# A minibinder against a molecular chaperone from Eubacteriales

Target: MCQGENIMEDNRREEKEALKVLTEYSPKLLKSMRNVMEELHGNRQPDTDEYLLSIIKGMNWEIQVLNGTMDYLNEIEQLIDKQAANALFVNFSKIYQKKDDEKLAEVFEKDMIPFFEKLEEVAKVKMN

Starting binder: EKAYILAELIDEEDEGETEEEKAEKKKKLLRLLKKVGKVKEAYLEAGEGGEAYAELEKNDDLKEFVEYLKEVLEKQQ

This is the structural model for those sequences.
């Protein structure tokens, strides 16, 4: 006999809670992106490459939260375009591997920061 | 073949999975991500590179997340 499990209701709670954790972290990730952008733009530090790796880890964590919540985020209307986001992530990966500081700073400014700012705003709406 | 640095968003293309199985996998992922986010907020803060690697090897939740991410990236080839 079923014990009254509500797996789908539990899943929605998990989605909202993960989005809340994302909104708590996201300001720090965005600040780090802006800081590393300045370092790449003519102010490289001895730890800039390690800083970049930490930022990449933070981005991947947020991307996995997005993976786990995207059906929910997009259930009423498409707030996040999966294929556009993937094109953006692929392009970042290619530019990062070229070790071209100027181009990487440009990708952060024009592509990555705006995307993660939008993700944070969507998450703030949907976590409630 | 290029190594992917950022994971791509996936399409949920596992054939044969029931909706219940998909929901359970999603729940497990979200629980892991919450644990990583809450415990390692300082680690996810950029700027402390060497200490971050040492802490990674000591924390079971972070190790599990790193292994999960590695699997995701390998599937992308």
């Amino acid at each position: 006999m079923c014990q009254g499990e509500n797996i789908m209701e539990d899943n929605r709670r998990e989605e909202k809670e993960a989005l809340k954790v994302l909104t708590e972290y996201s300001p720090k990730l965005l600040k780090s992106m802006r800081n590393v952008m300045e370092e790449l733009h003519g102010n490289r530090q001895p730890d800039t490459d390690e800083y970049l790796l930490s930022i990449i880890k933070g981005m991947n964590w947020e991307i996995q939260v997005l993976n786990g919540t995207m059906d929910y985020l997009n259930e009423i209307e498409q707030l996040i375009d999966k294929q556009a986001a993937n094109a953006l992530f692929v392009n970042f990966s290619k530019i990062y591997q070229k070790k071209d500081d100027e181009k990487l700073a440009e990708v952060f400014e024009k592509d990555m920061i705006p995307f993660f700012e939008k993700l944070e705003e969507v998450a703030k709406v949907k976590m409630n | 073949e290029k190594a992917y640095i950022l994971a791509e968003l996936i399409d949920e293309e596992d054939e044969g999975e029931t909706e219940e199985e998909k929901a359970e996998k999603k729940k497990k992922l979200l629980r892991l991500l919450k644990k990583v986010g809450k415990v390692k907020e300082a680690y996810l803060e950029a700027g402390e590179g060497g200490e971050a690697y040492a802490e990674l090897e000591k924390n079971d939740d972070l190790k599990e997340f790193v292994e999960y991410l590695k699997e995701v990236l390998e599937k992308q080839q």

All structures and outcomes here come from computation, and none was measured experimentally.

## The binder's N-terminal loop and first helix

What does Ala7→Gln + Lys26→Gln + Gly47→Trp + Leu69→His do to the starting binder? Predicted affinity falls sharply, and no reliable binding pose emerges. In the original, Ala7's backbone and Leu69's side chain meet the target's Asn60, Lys26 forms a salt bridge with its Glu15, and Gly47 has no lasting partner. Neutral glutamine cannot keep that bridge, but any of the mutations could be responsible.

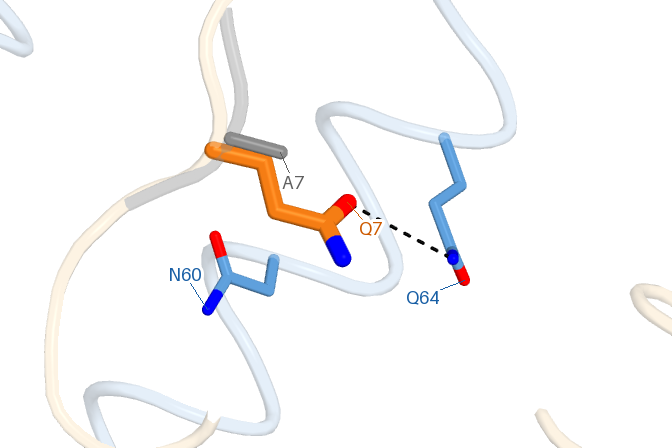
Ala7→Gln near the target's Asn60 and Gln64, with the old side chain gray, the new one orange and target residues blue. Here and below, any dashes link polar atoms that lie close in one sampled model; a bond that most other predictions lack is treated as absent in the text.

How does Leu6→Tyr + Glu8→Lys + Leu9→Tyr + Glu45→Ala fare? It ranks far lower, again without a dependable pose. The binder's Leu6 and Leu9 occupy a largely hydrophobic surface around the target's Phe89, which tyrosines may crowd. Glu8 lies against the target's Asn86 and Val90, and Glu45 pairs with its Lys28, a charge interaction that alanine cannot make.

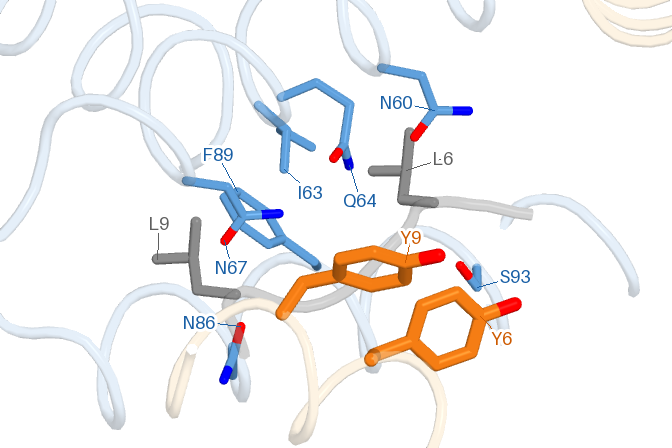
Leu9→Tyr and Leu6→Tyr, laid onto the earlier pose, near the target's Ile63, Asn86 and Phe89.

What about Ala3→Ile + Ile5→Gly + Ala23→Lys + Tyr43→Leu? The modelled interaction gets much weaker, and the binder's placement is uncertain. Ala3 and Ala23 had little contact, whereas Ile5 rested on the target's Ser93 and Gln97, and Tyr43 hydrogen-bonded to its Lys57. Glycine removes a side chain and loosens the backbone, making it a plausible but unproven culprit.

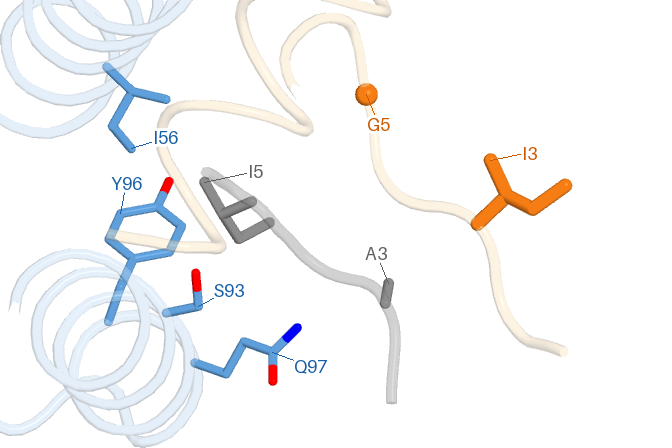
Ile5→Gly and Ala3→Ile, laid onto the earlier pose, near the target's Ser93, Tyr96 and Gln97.

Does the first helix accept Glu20→Trp + Lys26→His? This variant comes out far behind in the prediction, with no convincing pose. The binder's Glu20 lay against the target's Ile7, and Lys26 reached its Glu15 and Gly68. Tryptophan adds considerable bulk, while histidine, shorter than lysine and mostly neutral, is a poor partner for an acid.

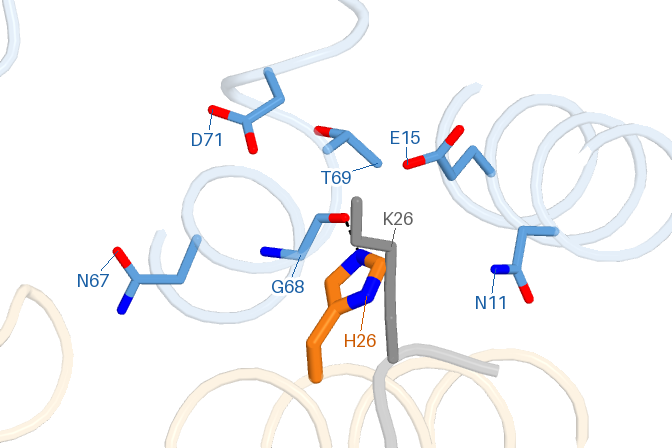
Lys26→His near the target's Glu15, Gly68 and Asp71.

What happens with Arg31→Ser + Leu33→Ser? A much weaker binder is expected, and the model cannot settle on a pose. Arg31 formed a salt bridge with the target's Glu14, while Leu33 sat against its Gln64 and Val65, with a backbone hydrogen bond to Trp61. Small, polar serine replaces neither the charge nor the hydrophobic bulk, and it favors helices less.

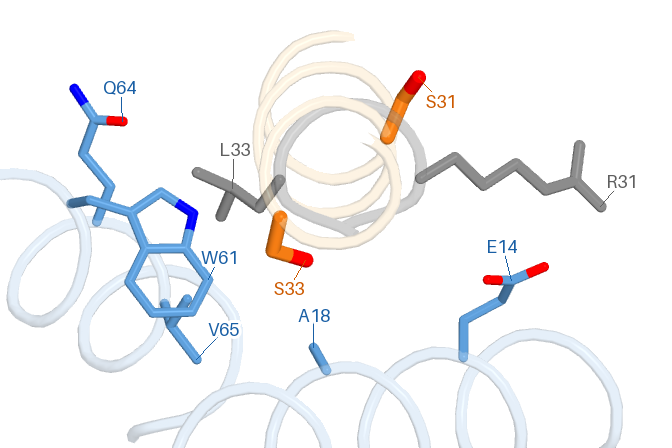
Leu33→Ser and Arg31→Ser near the target's Glu14, Trp61, Gln64 and Val65.

And Ile5→Leu + Lys26→Tyr? Predicted affinity drops steeply, leaving no trustworthy pose. Leucine reshapes the side chain that met the target's Ser93 and Gln97, and tyrosine removes the charge facing its Glu15. Every replacement of the binder's Lys26 so far accompanies a large loss, which suggests the lysine matters, although it never changes alone.

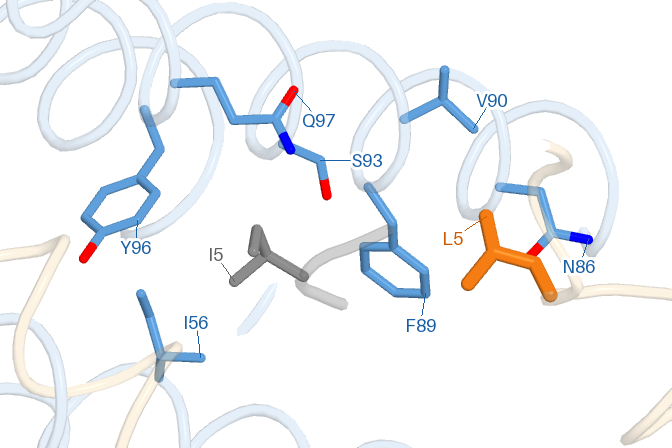
Ile5→Leu, laid onto the earlier pose, near the target's Ile56, Ser93 and Gln97.

## Around the target's Asn67, Asp47 and Tyr25

Where does Ile10→Thr + Glu12→Phe + Gly37→Ala + Gly47→Arg land? It ranks higher than the start and becomes the current lead. Where glycine had no steady contact, Arg47 forms salt bridges with the target's Glu39 and Asp47 and leans on its Tyr51. Thr10 loses a backbone bond to the target's Lys82 but adds a hydrogen bond to Asn67, which Phe12 now touches too. Ala37, like the glycine, only grazes the target, and the binder's Lys26 switches from Glu15 to Asp71. The new charge pairing is an attractive explanation, but the mutations share the credit.

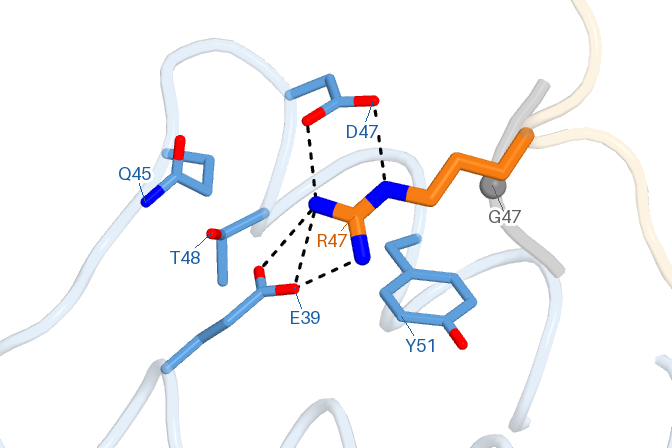
Gly47→Arg near the target's Glu39, Asp47 and Tyr51.

What does Arg31→Lys + Lys40→Ile do to this lead? Predicted affinity rises, and both mutations are carried forward. Lys31 still touches the target's Glu14, though without arginine's salt bridge. Ile40 keeps lysine's contact with the target's Tyr25 and also reaches its Trp61, which the binder's Val36 leaves. A branched hydrocarbon suits these aromatic rings, so isoleucine is the likelier contributor.

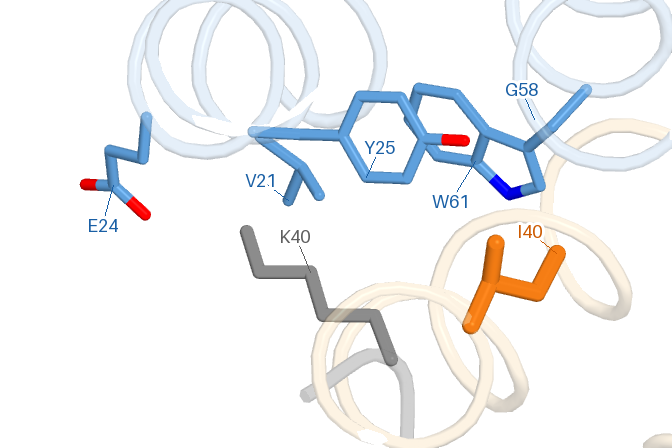
Lys40→Ile near the target's Tyr25 and Trp61.

## The N-terminal loop and the face of the first helix

How much does Leu6→Ala + Tyr43→Phe matter? The ranking is about the same, so the lead stays. Ala6 gives up the target's Met59, Ile63 and Phe92 but retains Phe89 and the backbone hydrogen bond to Ser93. Phe43 rests on the target's Ser54 and Lys57, as tyrosine does in the lead. Unless the mutations offset each other, the binder may need the backbone at position 6 more than a full leucine.

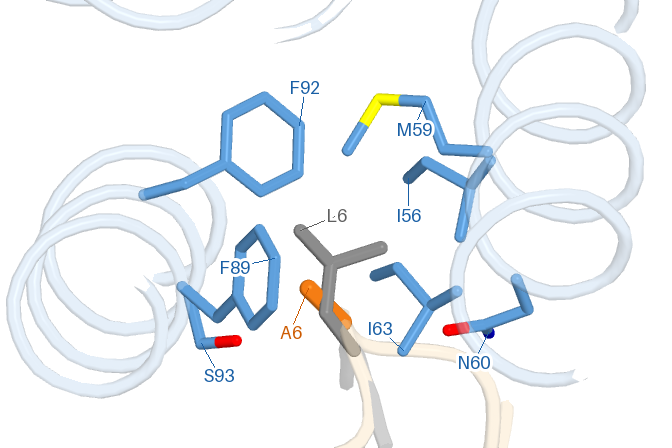
Leu6→Ala near the target's Met59, Ile63, Phe89 and Phe92.

Does Lys2→Pro make a difference? Predicted affinity holds level, and the mutation is not kept. Neither residue makes lasting contact with the target, so stiffening this end of the binder seems to offer little.

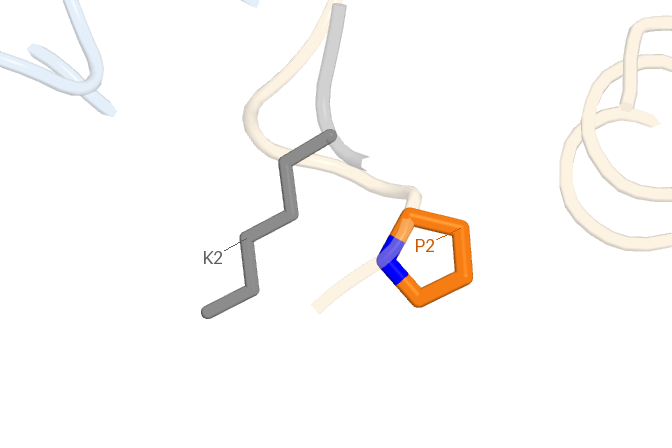
Lys2→Pro, with the old binder laid onto the new pose and no target residue close enough to draw.

What of Lys31→Tyr alone? It ties with the current lead in the prediction and is set aside. Tyrosine loses lysine's contact with the target's Glu14, and the binder's Lys27 loses a salt bridge to Asp10. Position 31 therefore appears to contribute little in this design.

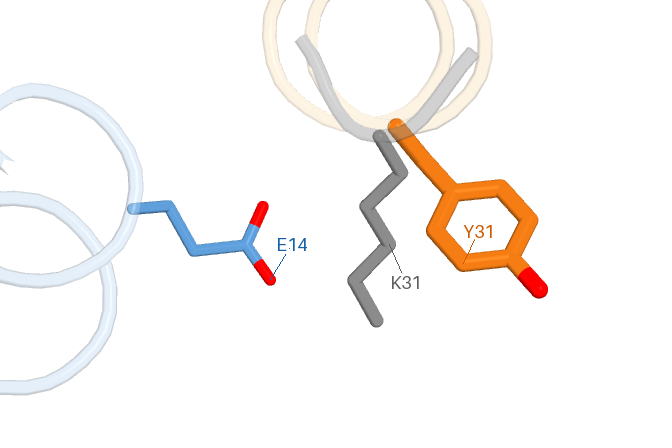
Lys31→Tyr beside the target's Glu14.

How does the binder respond to Ala37→Arg + Glu41→Gln + Arg47→Gln + Leu69→Phe? The modelled interaction gets far weaker. The pose shifts: Arg37 trades the target's Trp61 for salt bridges with Glu14 and Glu17, and Phe69 moves from its Asn60 to Tyr25, Gly58 and Trp61. Meanwhile, Gln41 loses the bridge to the target's Lys28, and Gln47 loses those to Glu39 and Asp47. New salt bridges apparently do not make up for disturbing the established arrangement.

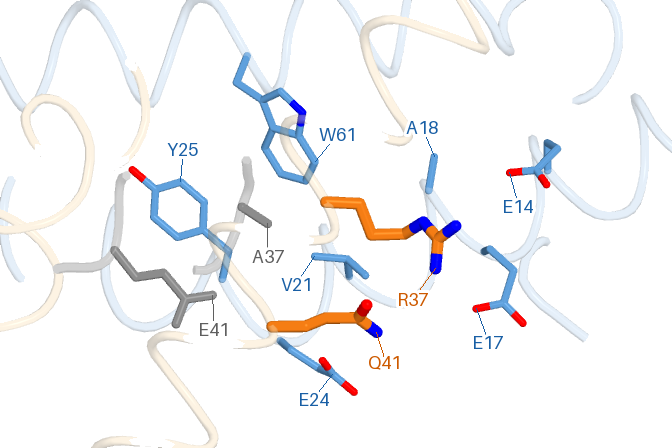
Ala37→Arg and Glu41→Gln near the target's Glu14, Glu17, Val21 and Tyr25.

What follows from Ile5→Met + Leu9→Tyr + Glu20→Leu + Tyr68→Phe? This variant is expected to be a weaker binder. Tyr9 keeps its backbone bond to the target's Asn86 but loses leucine's contacts with Leu66 and Phe89, suggesting that the ring fits this hydrophobic site poorly. Met5 no longer reaches the target's Gln97, and Phe68 lacks the hydroxyl that bonded to its Gln64. Leu20 simply retains the contact with the target's Ile7.

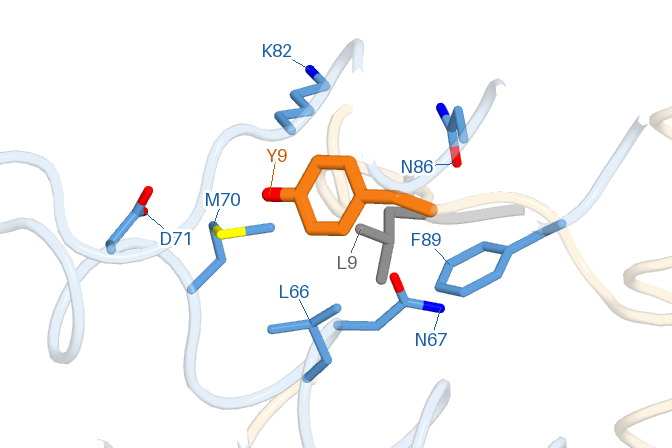
Leu9→Tyr near the target's Leu66, Met70, Asn86 and Phe89.

Where does Leu29→Met + Leu30→Phe + Ile40→Val + Arg47→His rank? About level with the current lead, which remains in place. The hydrophobic replacements keep their target partners: Gln64 for Met29, the patch around Ala18 and Gly68 for Phe30, and Tyr25 and Trp61 for Val40. His47 meets the target's Glu39 and Asp47 through hydrogen bonds instead of salt bridges, so a full positive charge may be unnecessary there.

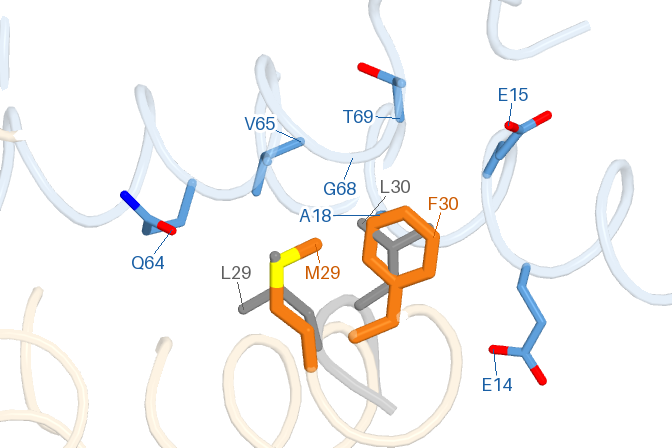
Leu30→Phe and Leu29→Met near the target's Glu14, Glu15, Ala18, Gln64 and Gly68.

Does Ala3→Gly change anything? Predicted affinity barely moves, and alanine stays. Neither residue holds a steady contact with the target, consistent with a binder terminus that does little at the interface.

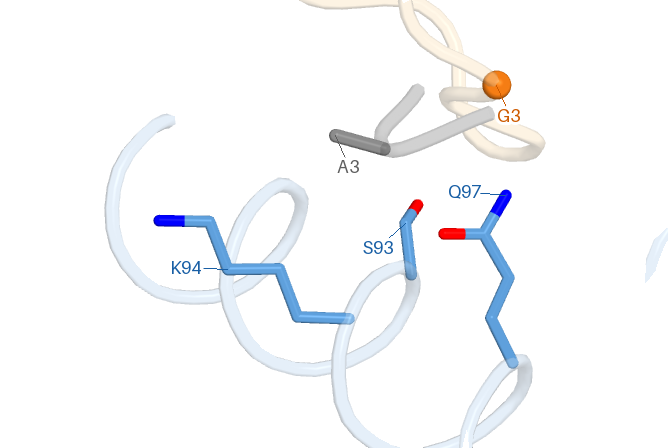
Ala3→Gly near the target's Ser93, Lys94 and Gln97.

## Along the target's helix from Ser54 to Gln64

What does Tyr43→Leu do by itself? It comes out ahead in the prediction and becomes the current lead. Leucine only brushes the target's Ser54 and Lys57, where tyrosine rested against them. However, the binder's Leu44 gains contact with the target's Lys28 and Ser32, and its Tyr53 hydrogen-bonds to Asp47. Removing the ring may let these neighbors settle closer. The same mutation appeared in an earlier variant that ranked far lower, showing how a group can conceal a useful change.

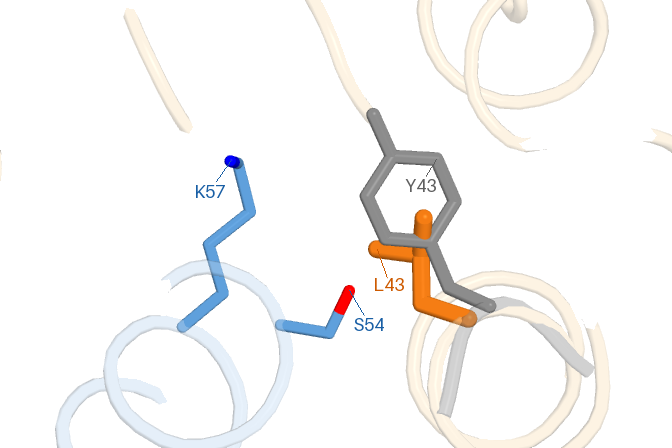
Tyr43→Leu near the target's Ser54 and Lys57.

How does Ala3→Phe + Tyr4→Ile + Leu33→Trp + Phe65→Leu compare? It ranks far lower, with no credible pose. In the lead, Ala3 skims the target's Tyr96, Tyr4 covers its Leu53 and Ile56, and Leu33 and Phe65 both meet its Trp61. Tryptophan may overfill position 33 while the smaller residues at 4 and 65 leave gaps, but these effects cannot be separated.

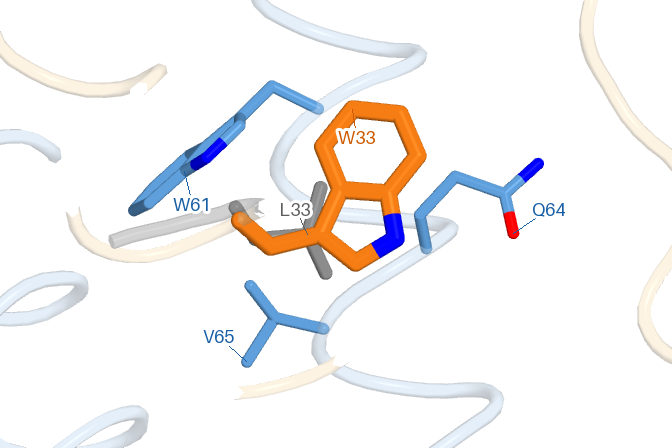
Leu33→Trp near the target's Trp61, Gln64 and Val65.

What comes of Phe12→Asn + Arg47→Leu + Tyr53→His + Phe65→Leu? Predicted affinity falls. Leu47 touches the target's Glu50 and Tyr51 but cannot pair with Glu39 or Asp47, and His53 loses tyrosine's hydrogen bond to that same Asp47. Asn12 and Leu65 scarcely reach the target's Asn67 and Trp61, respectively, where the phenylalanines made contact. Lost polar pairing and lost aromatic surface probably both contribute.

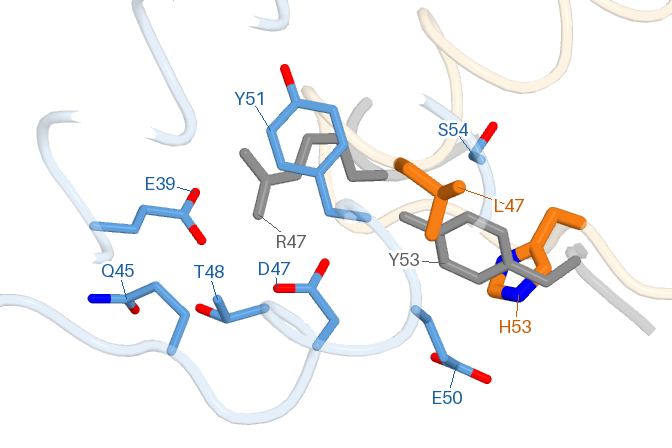
Arg47→Leu and Tyr53→His near the target's Glu39, Asp47, Glu50 and Tyr51.

And what does Ala7→Val + Leu32→Phe bring? The modelled interaction is essentially unchanged, so neither mutation is kept. Val7 preserves the backbone hydrogen bond to the target's Asn60 and adds side-chain contact with Asn60, Ile63 and Gln64. Position 32 stays off the interface with either residue. The contacts do not explain why the extra surface earns nothing.

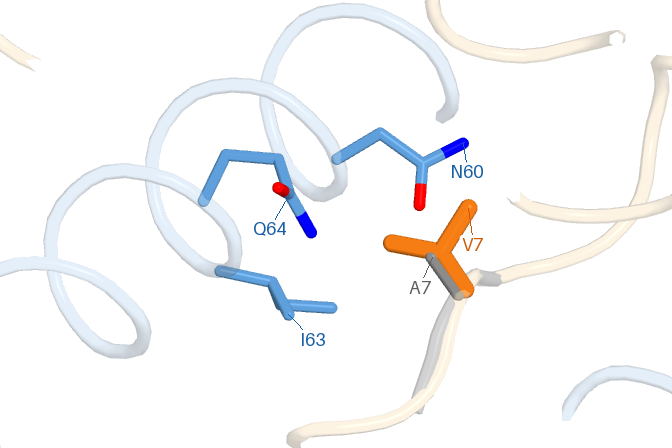
Ala7→Val near the target's Asn60, Ile63 and Gln64.

## The whole interface

The best design carries Ile10→Thr + Glu12→Phe + Arg31→Lys + Gly37→Ala + Lys40→Ile + Tyr43→Leu + Gly47→Arg. It ranks far higher than the start, and its interface is predicted with confidence.

Its sequence is: EKAYILAELTDFEDEGETEEEKAEKKKKLLKLLKKVAKVIEALLEAREGGEAYAELEKNDDLKEFVEYLKEVLEKQQ

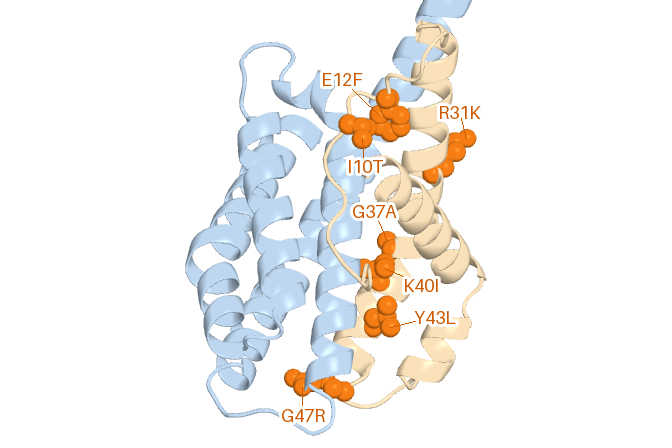
The final complex, with the target pale blue, the binder pale orange and side chains that differ from the start as orange spheres.

The predictions favor a binder whose N-terminal loop lies along the target, making backbone hydrogen bonds from positions 5, 6, 7, 9 and 10 to the target's Asn60, Ser93, Asn86 and Asn67. Isoleucine at 5 and leucine at 9 suit this stretch, and Thr10 and Phe12 engage the target's Asn67.

On the helices, they favor moderately sized hydrophobic side chains at binder positions 30, 33, 40 and 44, with Phe65 against the target's Trp61 and Tyr68 bonding to its Gln64. Leucine is preferred to tyrosine at 43, the only gain traced to a single mutation. Around this core, the preferred chemistry complements the target's charges: Lys26 and Lys34 face acids, Glu41 and Glu45 face the target's Lys28, and arginine or histidine at 47 faces its Glu39 and Asp47, supported by Tyr53.

Changes to avoid are tyrosine at binder position 9, serine or tryptophan at 33, arginine at 37, leucine at 65, and the loss of Lys26 or of the polar pairing at 47. These warnings come from combined mutations, so each is provisional.